Student: The target is Protein required for attachment to host cells, from Caballeronia.

Target sequence: MTAITWVLAADSSRARIFETRGLTLDLQQVEDIRNPAVRAADSTDKDRESFARSVAAFLEESRLRHRFDRLRLAVESSFLDVLDEHLSSETRKLVYEKRSNDASSIDTQDARHARR

Starting nanobody: QVQLQESGGGLVQPGGSLRLSCAASGSIAGYTIMGWYRQAPGKQREQVATILLEFITMYADSVKGRFTISRDNAKNTVYLQMNSLKPEDTAVYYCNAKRYVGPRNVDESWGQGTQVTVSS

Backbone model:
Amino acid sequence: MTAITWVLAADSSRARIFETRGLTLDLQQVEDIRNPAVRAADSTDKDRESFARSVAAFLEESRLRHRFDRLRLAVESSFLDVLDEHLSSETRKLVYEKRSNDASSIDTQDARHARR
Amino acid sequence: QVQLQESGGGLVQPGGSLRLSCAASGSIAGYTIMGWYRQAPGKQREQVATILLEFITMYADSVKGRFTISRDNAKNTVYLQMNSLKPEDTAVYYCNAKRYVGPRNVDESWGQGTQVTVSS
């Protein structure tokens, strides 16, 4: 049986989850979770931590229901720090790759032109 | 739903390079998953490269380190840079784009394909 991989693409406003099933590159979106407090400009830091706890709780519930076998984090750097503090130890063990979503590991020589 | 048109295919010697382009008829901003597939004669179509959002890239093991997918939303175009080409890369290459119109409901678009031939 092919392992089920989840890719979490997230920042402080939104967390989307993409799943592969039997084909390593065949991604399908399975969740789109928005931070409900994004409209409240004065509460950004508390709202970020609360959202990170919500995302971590969703991942733990999903782990307990056996919805995924491996997890890749593609999370904006400042949110990754906050999220990582709230991941359960069991969910953390399933993380096989952590990468900031603000950099590519394979860019052309001219990628510096596209990143302005 | 956008229409996709591939270009940049052709005949190239082993070790050579090609850059494929996939031009969309409209905005690709809402297409969260775009990718390249290929199909050689007598073979099943296989996924070659995928770009999730604008920056999360994934590749088939057979092309890792040689192929690079990228996307330019301003030009509504997705690219596949193919380096160190091998005869085994000979195939029709297809562009694919997915957008989600519901929780698990996807609109999927395919291009018509462009031929890549790697031969001495």

Tutor: Every structure, and every gain, loss or lack of change, is computed rather than measured.

Student: Trial 1 makes L52F, F55Y and M58V in the binder. L52 rests against target F18 and L27, F55 against target N101, and M58 against target L25 and L27. What happens?

Tutor: Predicted binding is greatly reduced, so the starting design stays the reference. No reliable pose emerges. Phenylalanine may crowd the hydrophobic patch, or valine may fall short of it.

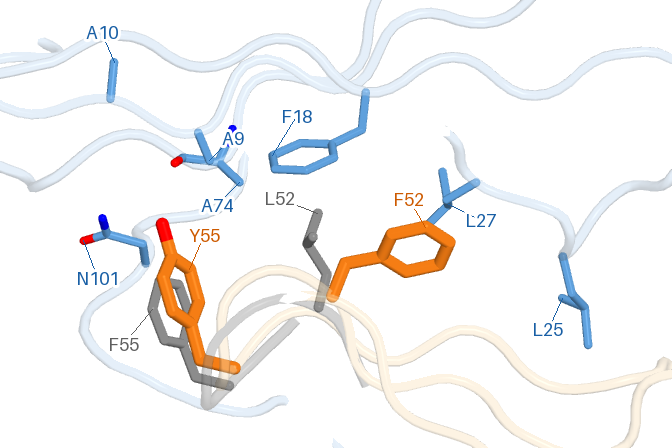
F55Y and L52F are overlaid on the reference pose near target F18, L27 and N101, with old side chains gray, new ones orange and target residues blue. In every panel, a dashed line is a polar contact in that particular model; the text follows the consensus of the predictions, so the two can differ.

Student: Trial 2 tries T32Q, I33Q and M58Y. In CDR1, T32 grazes target R16 and F18, while I33 lies against target F18 and L27.

Tutor: This is predicted to destabilize the complex severely, leaving its geometry uncertain. Polar glutamine may be a poor substitute for isoleucine beside two hydrophobic residues.

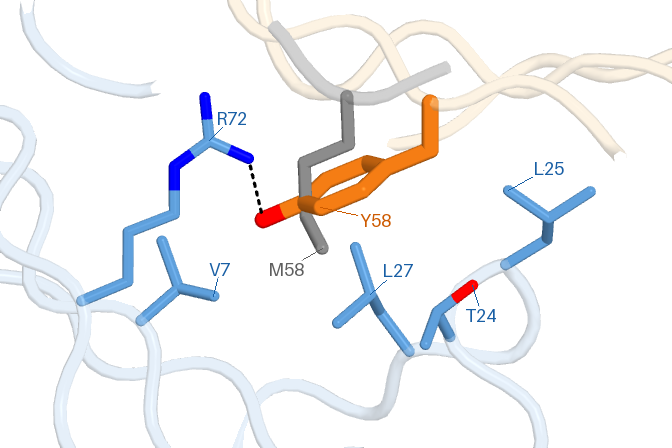
M58Y is shown with target L25, L27 and R72.

Student: Trial 3 pairs T50D with L53W in CDR2. T50 hydrogen-bonds to the backbone of target L25, and L53 leans on target R16.

Tutor: Predicted binding is sharply reduced, with no trustworthy placement. Burying a charge could be costly, as could accommodating tryptophan.

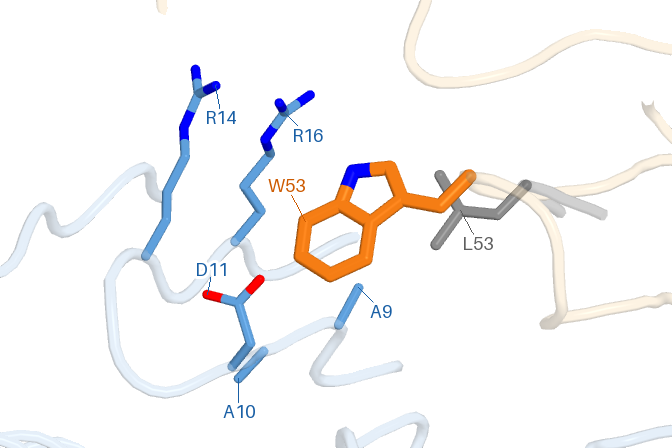
L53W appears near target D11, R14 and R16.

Student: What about T32K, L53V and Y100F in trial 4? Y100, in CDR3, lies along target Q28 and Q29 and hydrogen-bonds to the latter's backbone.

Tutor: Predicted binding is much reduced, and the new contacts are unclear. Phenylalanine lacks tyrosine's hydroxyl, and lysine might be repelled by target R16.

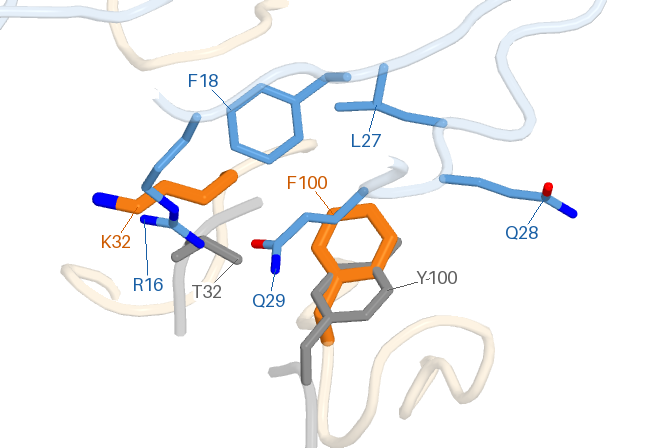
Y100F and T32K are drawn with target R16, F18, Q28 and Q29.

Student: Trial 5 combines T50S, L52Y and Y100K, whose original residues contact target L25, F18 and Q29, respectively, among others.

Tutor: Together they are predicted to destabilize the complex greatly. There is no dependable pose, but tyrosine at 52 may be too large or polar for the hydrophobic patch.

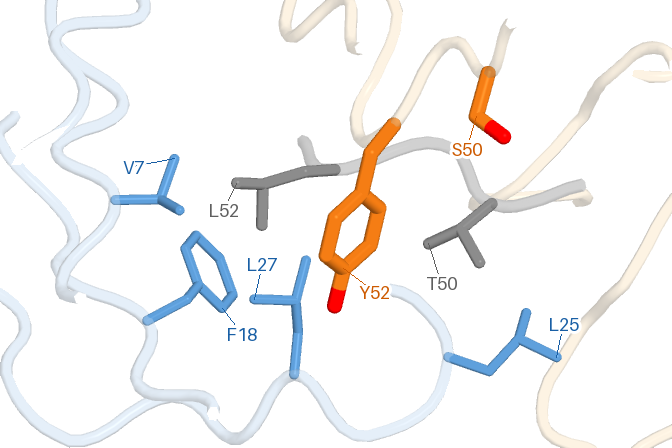
L52Y and T50S appear beside target V7, F18, L25 and L27.

Student: Trial 6 changes two residues that touch target L25, through T50K and M58W.

Tutor: Predicted binding is heavily reduced, and the binder cannot be placed reliably. Added charge and bulk may both fit poorly beside the target's leucines.

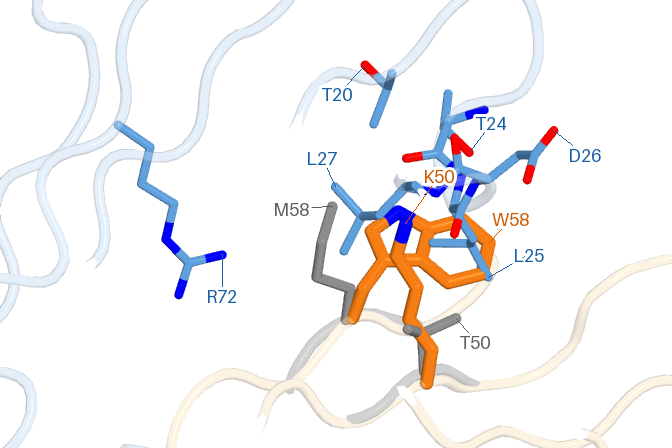
M58W and T50K are overlaid on the reference pose near target L25, D26 and L27.

Student: Trial 7 joins L53W to I56Q. I56, also in CDR2, sits against target A74.

Tutor: The pair is predicted to destabilize the complex strongly, with no clear pose. Both trials containing L53W fare badly, which casts suspicion on tryptophan, though neither isolates it.

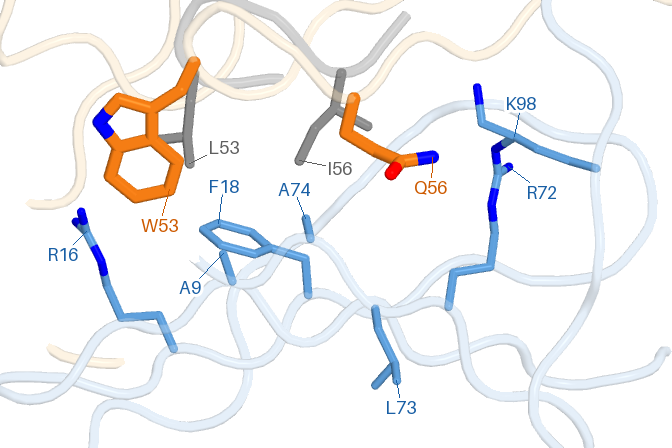
L53W and I56Q are shown with target R16, F18, R72 and A74.

Student: Trial 8 makes F55L, I56V and M58L, where the old side chains meet target N101, A74 and the L25/L27 pair, respectively.

Tutor: Predicted binding is improved, and this becomes the reference. L55 only brushes target A9, A74 and D107, V56 meets target R72, and L58 keeps both leucine contacts. Binder K98 loses its hydrogen bond to the backbone of target L27. Compact hydrophobic residues may fit more easily, but no single substitution can take the credit.

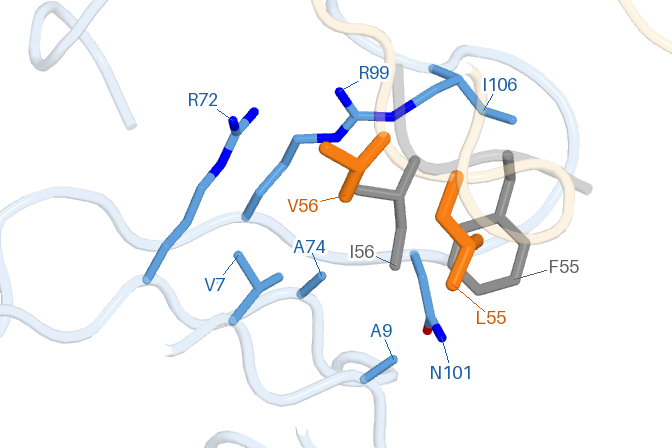
F55L and I56V appear among target A9, R72, A74 and N101.

Student: Trial 9 applies L55Y to that lightly touching leucine, plus N105L at a CDR3 position with no lasting target contact.

Tutor: These are predicted to stabilize the complex, and both carry forward. Y55 rests on target A9, while L105 makes no steady contact. The pose shifts: T32 hydrogen-bonds to target Q29, I33 reaches target Q28, and L53 reaches target F18. L58 leaves target L25, and Y100 and P103 lose hydrogen bonds to target Q29. The gain may come from this overall repositioning.

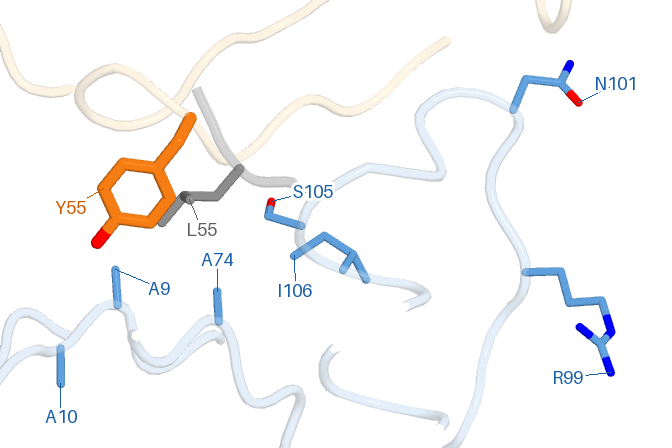
L55Y is drawn with target A9, A74 and N101.

Student: Trial 10 follows with Y55N and Y59H. Y55 contacts target A9, and Y59, in CDR2, skims target L25.

Tutor: Predicted binding is improved, making this the new reference. N55 has no steady contact, H59 grazes target L25 and S104, and V56 gains contact with target A74. An aromatic ring at 55 seems dispensable, although the contacts do not clearly explain the gain.

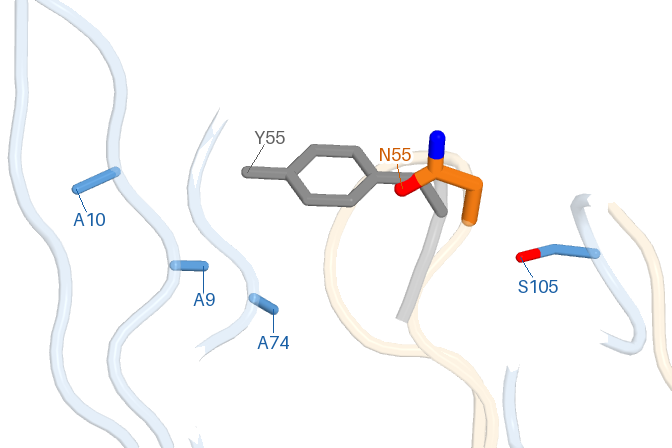
Y55N appears near target A9, A10 and A74.

Student: Trial 11 brings I33L, H59N and Y100Q. I33 touches target F18, L27 and Q28, H59 has those light contacts, and Y100 lies along target Q28 and Q29.

Tutor: Predicted binding is greatly reduced. L33 retains only target L27, N59 brushes target L25, and Q100 trades packing for a hydrogen bond to target Q29. L58 regains target L25, but binder T32, T50 and G102 lose their hydrogen bonds to the target. Poorer packing probably loosens the surrounding network.

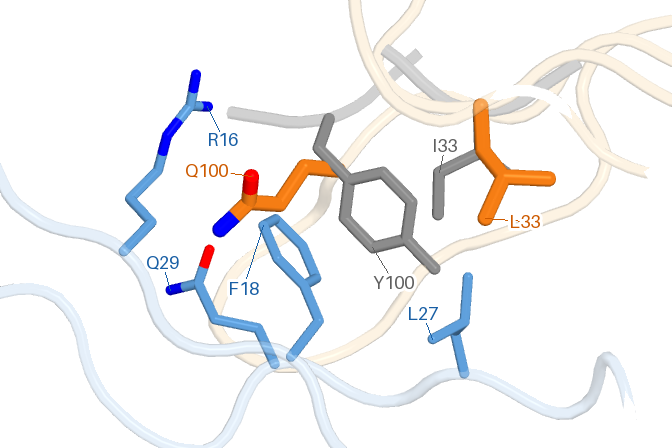
Y100Q and I33L are shown near target F18, L27 and Q29, with the old binder overlaid on the new pose.

Student: Trial 12 changes that isoleucine with I33M and adds L58S. Both old residues touch target L27.

Tutor: They are predicted to destabilize the complex severely, and no credible pose results. Methionine lacks isoleucine's branched shape, and serine offers little hydrophobic surface, so either could weaken packing.

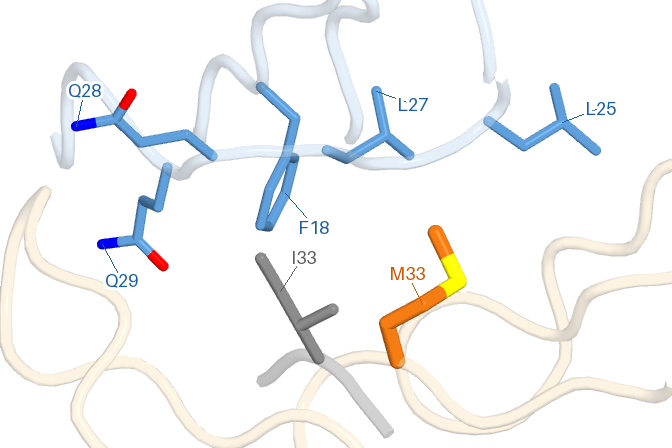
I33M is drawn beside target F18, L27 and Q28.

Student: And L52A with L58D in trial 13? L52 now contacts target V7, F18 and L27, sharing the last with binder L58.

Tutor: Predicted binding is far below the reference, with the placement unresolved. Alanine probably leaves a gap, while aspartate brings charge to a nonpolar surface.

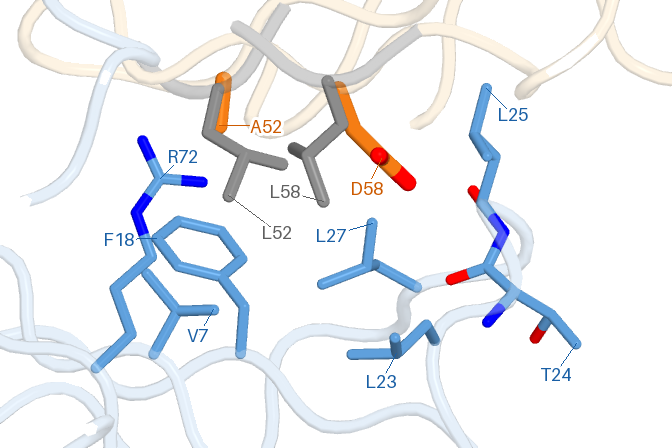
L58D and L52A are overlaid on the reference pose near target V7, F18 and L27.

Student: Trial 14 uses T50N and L52V. Beside L52's patch, T50 touches target L27 and bonds to the backbone of target L25.

Tutor: Predicted binding is sharply reduced. N50 keeps the hydrogen bond but loses target L27, V52 no longer reaches target V7, and T32 loses its bond to target Q29. This suggests that close packing matters alongside the hydrogen bond at 50.

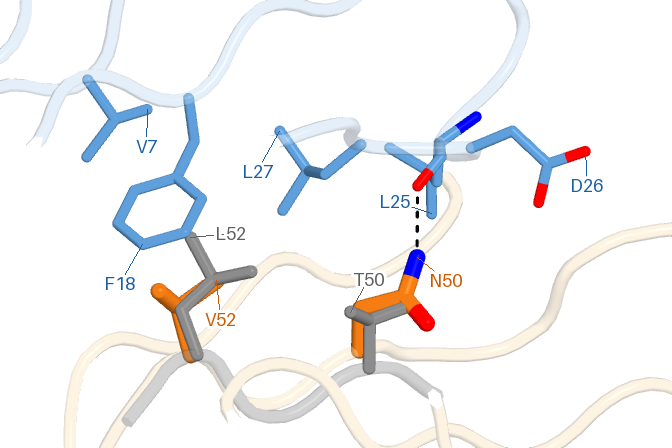
L52V and T50N appear with target V7, F18, L25 and L27.

Student: Trial 15 replaces two leucines that contact target L27, through L52F and L58P.

Tutor: A large destabilization is predicted, without a reliable pose. Phenylalanine may overfill the space, and proline may distort the binder's backbone.

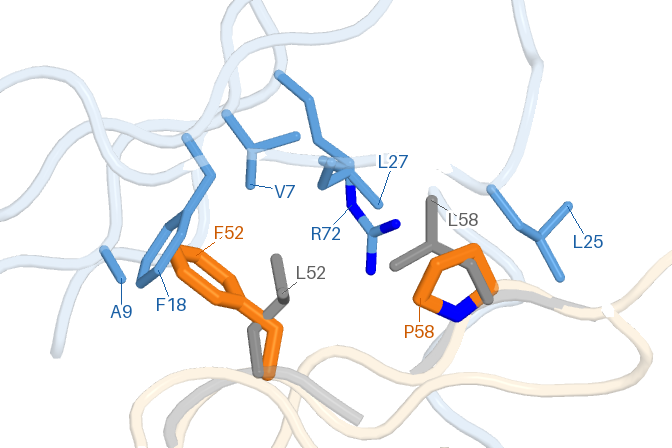
L52F and L58P are overlaid on the reference pose near target V7, F18 and L27.

Student: Trial 16 makes L58Y, K98R and G102T. L58 touches target L27. In CDR3, K98 forms a salt bridge with target D26, and G102's backbone hydrogen-bonds to target Q29.

Tutor: Predicted binding is greatly reduced. Y58 contacts target L25 and L27 and hydrogen-bonds to target R72, while R98 keeps the salt bridge and bonds to the backbone of target L27. However, T102 has no steady contact, T32 loses its bond to target Q29, I33 leaves target Q28, and L53 leaves target F18. These losses seem to outweigh the local gains.

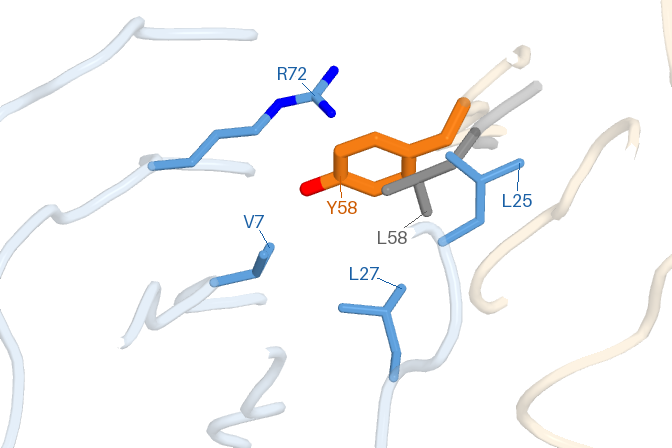
L58Y is shown with target V7, L25, L27 and R72.

Student: Which design is best overall?

Tutor: The reference from trial 10, carrying F55N, I56V, M58L, Y59H and N105L. Its predicted binding is greatly improved over the start, and its interface is modelled with confidence.

Final sequence: QVQLQESGGGLVQPGGSLRLSCAASGSIAGYTIMGWYRQAPGKQREQVATILLENVTLHADSVKGRFTISRDNAKNTVYLQMNSLKPEDTAVYYCNAKRYVGPRLVDESWGQGTQVTVSS

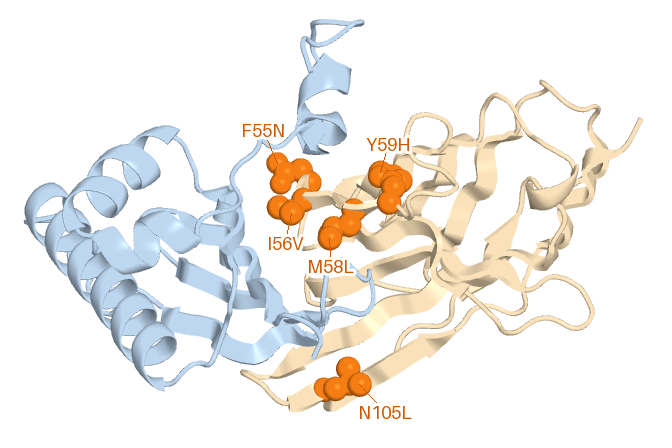
The whole complex shows the target in pale blue and the binder in pale orange, with substituted side chains as orange spheres.

Student: What does this target want from a binder?

Tutor: The predictions favor closely fitted aliphatic side chains around target V7, F18 and L27: isoleucine at binder position 33 and leucines at 52, 53 and 58, with valine at 56 against target A74. Around these, they favor Q47 and T50 bonding to the backbone of the target's L25 loop, K98 pairing with target D26, Y100 lying along target Q28 and Q29, and T32 and G102 bonding to target Q29. Position 55 tolerates varied chemistry.

They disfavor combinations that add charge or bulk at 50, 52, 53 or 58, shorten L52, or replace I33 or Y100. Because substitutions always come in groups, each single-position preference remains an inference.